Nanobody substitutions against Roseibium acylphosphatase

The target is an acylphosphatase from Roseibium sp.: MSEITTVHVVVEGRVQGVGYRGWCADAAVERRLSGWVRNLKSGAVEAIFSGPSDTVSDMLEHLWRGPAFARVRAVKPTPSDKVLTGEFEIRESA

The starting nanobody, numbered sequentially along its chain: QVQLVESGGGLVQVGGSLRLSCVVSGSNLSNDFVGWYRQAPGKRREMVADILGENLLLYAGSVKGRFTISRDNAKKTSYLQMNNVKPEDTGVYYCRLVGRPVYWGQGTQVTVSS

Structure prediction before any mutation:
């Protein structure tokens, strides 16, 4: 039984207006992760992922790639005590 | 050119310890994800341990409590301390640096014997 890990992440770079949230949500759904993704006023993308630790690690590494026109400069994860369940969501910008 | 060179592999008895090192040249470790992966014969490469960002450490369940990943950014080196090794730990261990792009080392063989 894999331990459930939740990680909050901020992605910086040319990551808004390039389809990043949709790309991110598709990747998370493919991996059966729970959580959400949204744009921030800073120009960054914010996300939370819950799932098995190896799956979350794989997702975080995948965030460096982004969709074709994205230019990811940094992926900044931090641990979270939350446990999210259910379908992965795209949330309103903040 | 970025290069990753693993060392420290070899033969180790069940219950023993090994320390693997990965020296990075041509880049720094600062903001990149640094990890160790392994591959046993006939199996796909699997995550062992990752350092994600400044201080988020993730471990495969099979090694949690037995292995410790660390890094020394001044020495441009990542370490994997393997304690209480088991036969299923046998495989080729690869250092991985994730950023833009992803880099792999050539691997170092670890063989656990009884």
């Amino acid at each position: 039984m894999s331990e459930i890990t939740t990680v909050h992440v901020v992605v910086e770079g040319r990551v808004q207006g390039v389809g990043y949230r949709g790309w991110c949500a598709d990747a998370a759904v493919e991996r059966r992760l729970s959580g959400w993704v949204r744009n921030l006023k800073s120009g960054a993308v914010e996300a939370i992922f819950s799932g098995p630790s190896d799956t979350v690690s794989d997702m975080l590494e995948h965030l460096w790639r982004g969709p074709a026109f994205a230019r990811v400069r940094a992926v900044k994860p931090t641990p979270s005590d939350k446990v999210l369940t259910g379908e992965f969501e795209i949330r309103e910008s903040a | 050119q970025v290069q990753l060179v693993e060392s420290g592999g070899g033969l180790v008895q069940v219950g023993g310890s090994l320390r693997l090192s990965c020296v990075v040249s041509g880049s720094n470790l600062s903001n990149d994800f640094v990890g160790w992966y392994r591959q046993a014969p006939g199996k796909r490469r699997e995550m062992v341990a990752d350092i994600l960002g400044e201080n988020l450490l993730l471990y495969a369940g099979s090694v949690k409590g037995r292995f410790t990943i660390s890094r020394d950014n001044a020495k441009k080196t990542s370490y994997l301390q393997m304690n209480n090794v088991k036969p299923e730990d046998t495989g080729v261990y690869y250092c991985r640096l994730v950023g833009r792009p992803v880099y792999w080392g050539q691997g170092t063989q670890v063989t656990v014997s009884s």

All structures and substitution effects here are computed predictions, not measurements.

1. The first step is V98I in the binder's CDR3, where valine rests against target E61 and W64. The change does not alter predicted affinity. Isoleucine keeps E61 but loses W64, and binder F33 comes away from E61, so the extra carbon seems to buy nothing. The starting design remains the incumbent.

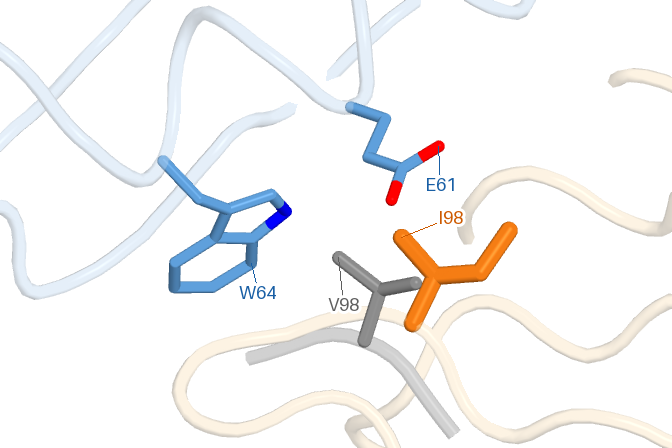
Binder V98I beside target E61 and W64, with the old side chain gray, the new one orange and target residues blue. Only one of the repeated predictions is pictured each time, with dashes for its possible hydrogen bonds; only those that persist from model to model count as bonds in the text.

2. This step combines N31W in CDR1 with G53R and L56P in CDR2. N31 grazes target W64, G53 grazes P77, and L56 nestles against V7, P77 and P79. The model suggests that the trio hinders recognition, and it is dropped. No reliable pose emerges. Proline may spoil the leucine's hydrophobic fit, but either bulky newcomer could also be responsible.

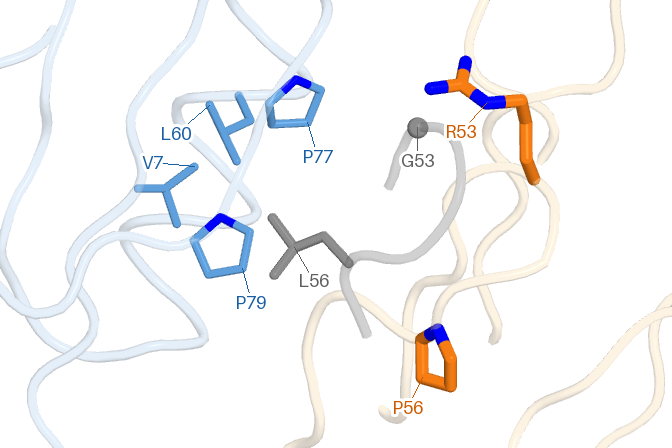
L56P and G53R overlaid on the incumbent's pose, with target V7, L60, P77 and P79.

3. R100Q replaces a CDR3 arginine that sits near another positive charge, target R71. Predicted binding verdict: steady. Glutamine removes the like-charge pairing and hydrogen bonds to the backbone of target W64, but with no clear gain it is not kept.

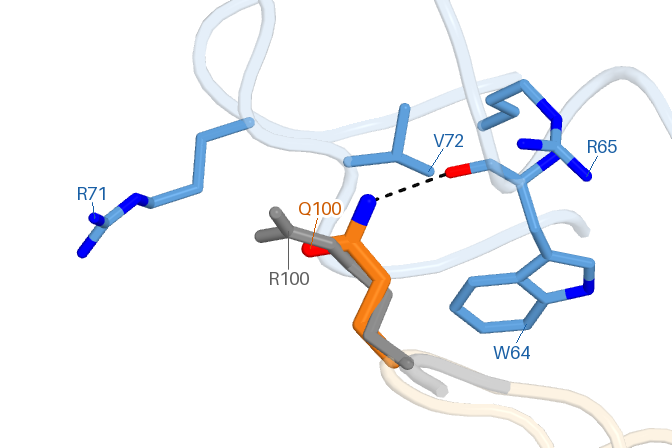
R100Q with target W64, R65, R71 and V72.

4. Next come D50L and Y59L in CDR2, with G99D in CDR3. D50 hydrogen bonds to target S57 near the similarly charged E61, Y59 makes a backbone hydrogen bond with S53, and G99 brushes W64. Together they decrease predicted affinity, so the incumbent stays. The variant has no dependable pose. Leucine's inability to hydrogen bond with S57 is one possible cause among several.

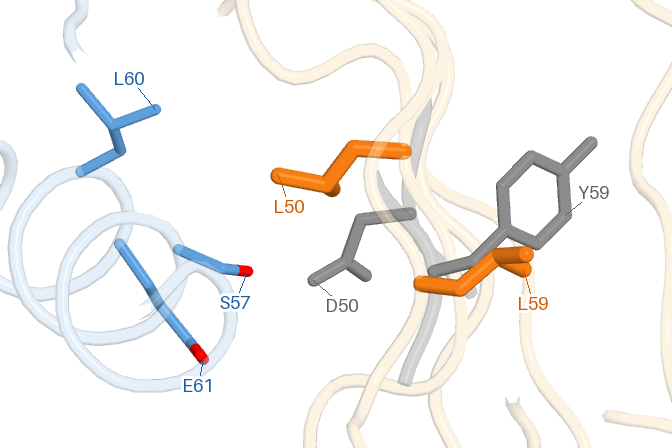
D50L and Y59L with target S57, L60 and E61.

5. L52K changes a CDR2 leucine lying against S57 on the target's helix. The model suggests that this hinders recognition, and leucine stays. The complex cannot be placed with confidence, perhaps because lysine brings a charge that is costly to bury beside target L60 and P77.

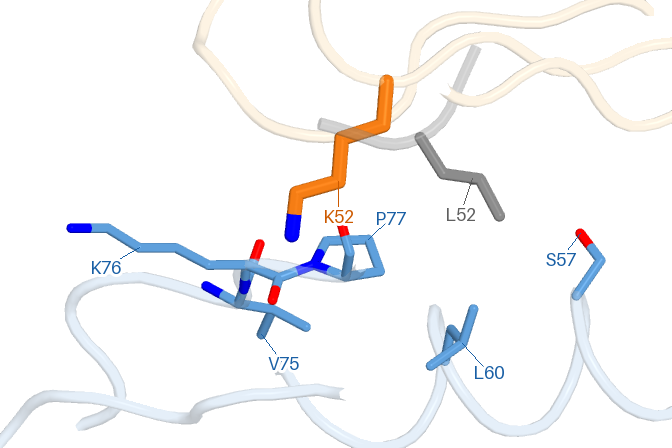
L52K overlaid on the incumbent's pose, with target S57, L60, V75, K76 and P77.

6. D50E lengthens the binder acid that bonds to target S57 close to E61. Predicted binding verdict: unchanged, and the substitution is left behind. Glutamate preserves the hydrogen bond and avoids the close approach to E61, while binder L52 loses its contact with S57. These effects may cancel.

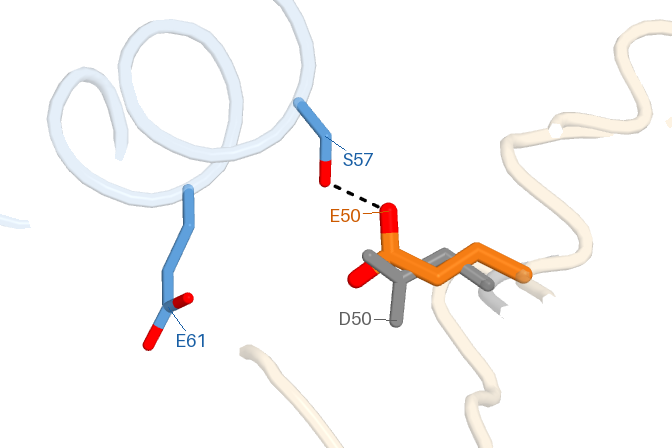
D50E with target S57 and E61.

7. R100L puts a hydrophobic residue in place of the binder arginine near target R71. Predicted affinity is about the same, so arginine stays. Leucine only skims target W64 and R65. With glutamine also neutral, this position appears to contribute little in the starting design.

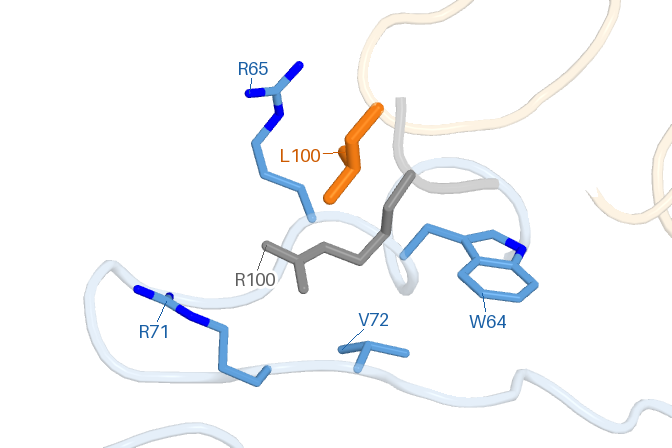
R100L with target W64, R65, R71 and V72.

8. D32L replaces a CDR1 aspartate that has no consistent contact with the target. The model suggests that it enhances recognition, and this variant becomes the incumbent. Leucine settles against target W64, whose broad indole ring probably suits a hydrocarbon neighbor better than a carboxylate.

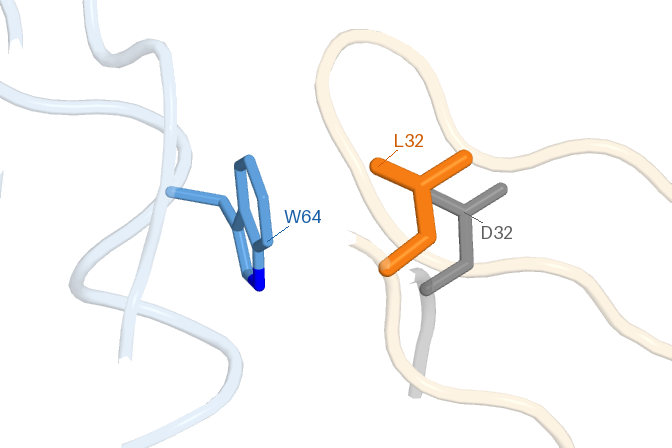
D32L with target W64.

9. This step pairs G53I with R100Q. In the incumbent, binder G53 lightly contacts target V75 and P77, and R100 hydrogen bonds to the A70 backbone while still near R71. Predicted binding verdict: worsened, and neither is kept. I53 packs against P77, but Q100 only grazes W64, R65 and V72. Replacing glycine may strain CDR2, or the lost A70 bond may matter, since R100Q was neutral on a background without that bond.

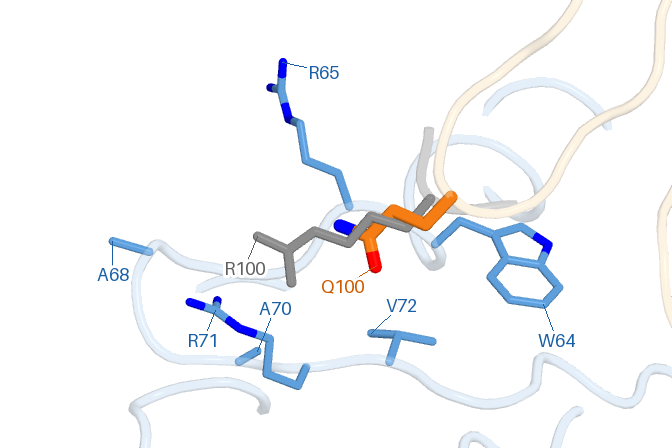
R100Q with target W64, R65, A68, A70, R71 and V72.

10. N31D, L32I and G99N all alter binder residues around target W64. L32 packs against the ring, N31 and G99 brush it, and N31 also skims V75. The combination sharply decreases predicted affinity and is discarded. No trustworthy pose remains. Isoleucine's branch near the backbone could upset the fit to W64, though the other substitutions cannot be ruled out.

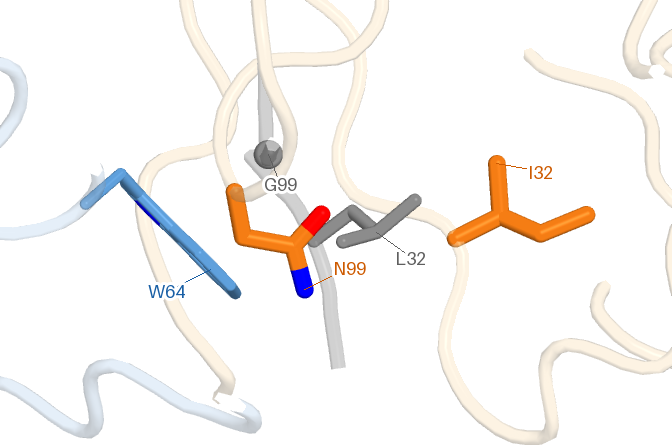
G99N and L32I overlaid on the incumbent's pose, with target W64.

11. N28D adds a charge at a CDR1 position with no lasting target contact. The model suggests that it does not affect recognition, and it is not carried forward. Aspartate likewise stays clear of the target, which probably explains the indifference.

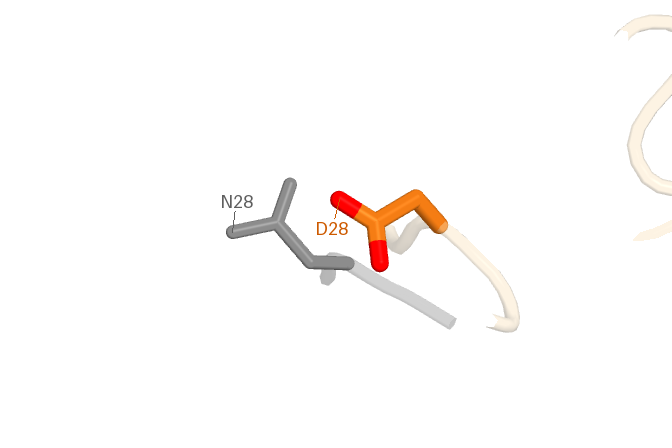
N28D, with no target residue close enough to be drawn.

12. L52I swaps in an isomer of the binder leucine, which now touches target S57 and L60. Predicted binding verdict: worsened, so the incumbent holds. Isoleucine retains both contacts and adds P77, so the contacts do not explain the loss. Its different branching may sit poorly in the loop.

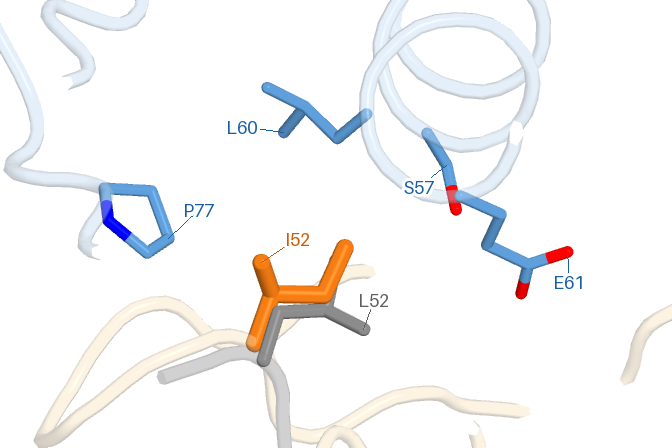
L52I with target S57, L60, E61 and P77.

13. L52P and E54D both fall in CDR2, where L52 lies against target S57 and L60, and E54 has no stable partner. The pair increases predicted affinity and gives a new incumbent. The pose shifts: P52 rests on target L60 and P77, and binder D54 just reaches P77. Binder M47 gains packing on S57 and R96 on E61, while L32 leaves W64 and F33 leaves L60 and E61. Proline may brace the loop in a useful shape, but neither substitution is tested alone.

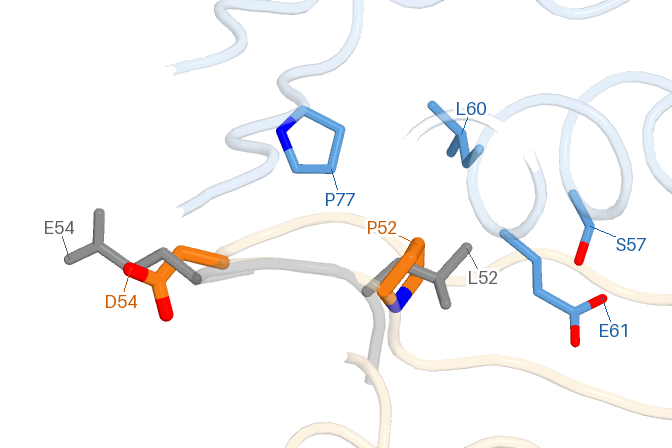
L52P and E54D with target S57, L60, E61 and P77.

14. N55S shortens a CDR2 asparagine that makes only glancing contact with target P79. The model suggests that it severely hinders recognition, and asparagine stays. No convincing pose is found. So light a contact hardly explains this; asparagine may instead support the turn that presents binder L56.

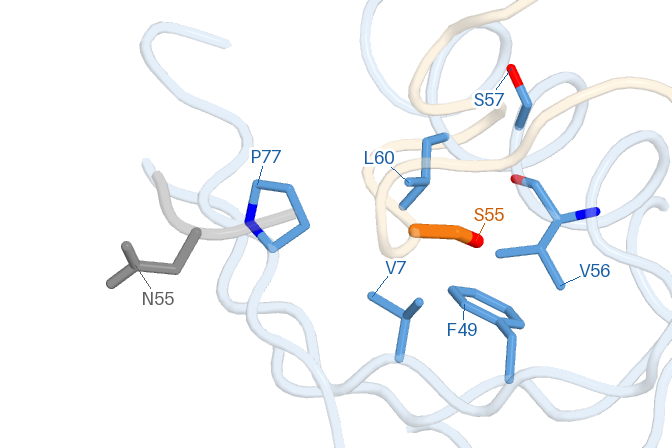
N55S overlaid on the incumbent's pose, with target V7, F49, V56, S57, L60 and P77.

15. This step combines D50S in CDR2 with R96K and G99S in CDR3. D50 hydrogen bonds to target S57, R96 packs against E61 and forms a salt bridge with it, and G99 brushes W64. Predicted binding verdict: improved, and all three enter the incumbent. Each new residue keeps its predecessor's contacts. Binder L32 regains W64 and F33 packs on S57 and L60, while the M47–S57, P52–P77 and R100–W64 binder–target contacts go. Removing an acid near E61 while keeping the hydrogen bond plausibly helps, though the credit belongs to the group.

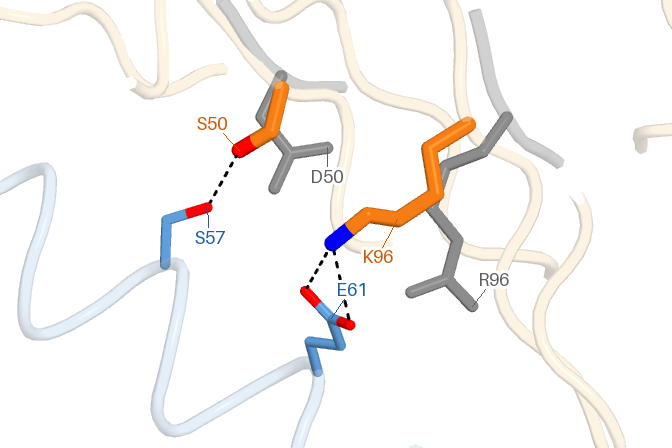
R96K and D50S with target S57 and E61.

16. P52L, L56I and V98N alter three of the binder's packing residues. P52 touches target L60, L56 meets V7, P77 and P79, and V98 contacts E61 and W64. The set greatly decreases predicted affinity and is rejected. The model cannot settle on a pose. Undoing the proline, reshaping residue 56 or putting a polar amide against W64 could each contribute.

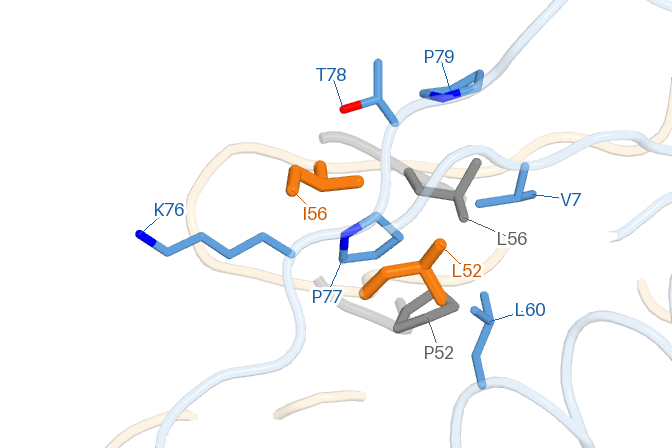
L56I and P52L overlaid on the incumbent's pose, with target V7, L60, K76, P77, T78 and P79.

17. F33W in CDR1 comes with S50Y and P52I in CDR2. F33 lies across target S57, L60 and E61, S50 hydrogen bonds to S57, and P52 touches L60. The model suggests that these strongly hinder recognition, so the incumbent stands. W33 spreads over L60, E61, W64, V75 and P77, Y50 packs on S57 and E61 and hydrogen bonds to the latter, and I52 moves to P77. Binder R100 gains W64, but L32 and V98 lose it and K96 loses its packing on E61. The larger rings may crowd out their neighbors, and isoleucine at 52 was already unfavorable in step 12.

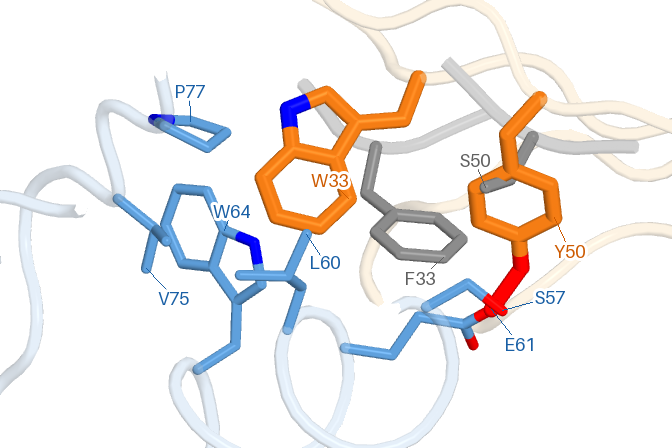
F33W and S50Y with target S57, L60, E61, W64, V75 and P77.

The best design overall comes from step 15 and carries D32L, D50S, L52P, E54D, R96K and G99S. It has a confidently modelled interface and is predicted to bind far better than the start: QVQLVESGGGLVQVGGSLRLSCVVSGSNLSNLFVGWYRQAPGKRREMVASIPGDNLLLYAGSVKGRFTISRDNAKKTSYLQMNNVKPEDTGVYYCKLVSRPVYWGQGTQVTVSS

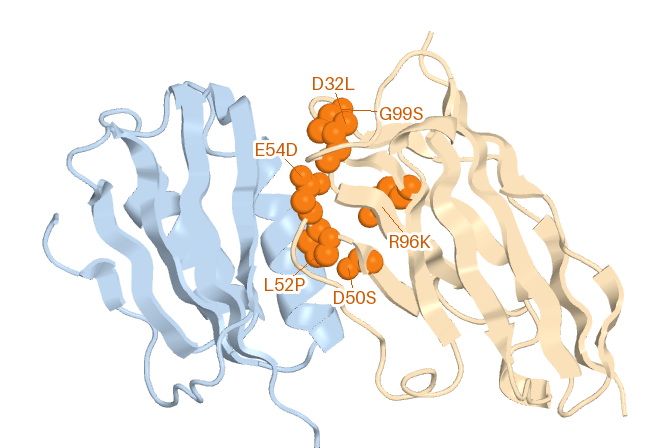
The final complex, with the target pale blue, the binder pale orange and side chains that differ from the start as orange spheres.

For this target, the predictions favor moderately sized hydrophobic side chains along the helix and neighboring strands. Binder L32 and V98 meet target W64, F33 and P52 cover L60, and L56 fits against V7, P77 and P79. Binder L58 adds packing on target V56 and S57, and framework M47 on target D54. Of the changes, only leucine at 32 shows a predicted benefit on its own.

The favored polar partners are a small hydrogen-bonding residue at binder 50 for target S57, and positive charges at binder 96 and 64 for target E61 and E3 respectively. Backbone hydrogen bonds link binder Y59 with target S53 and binder R100 with target R65. Binder position 28 tolerates aspartate, and position 100 tolerates glutamine or leucine in the starting design.

The predictions argue against lysine or isoleucine at binder 52 and serine in place of N55. Large rings at 33 and 50, and replacements for G53 or L56, also fare badly, though only in combinations. Extra contacts alone do not ensure better predicted binding, and a residue that hardly touches the target can still matter.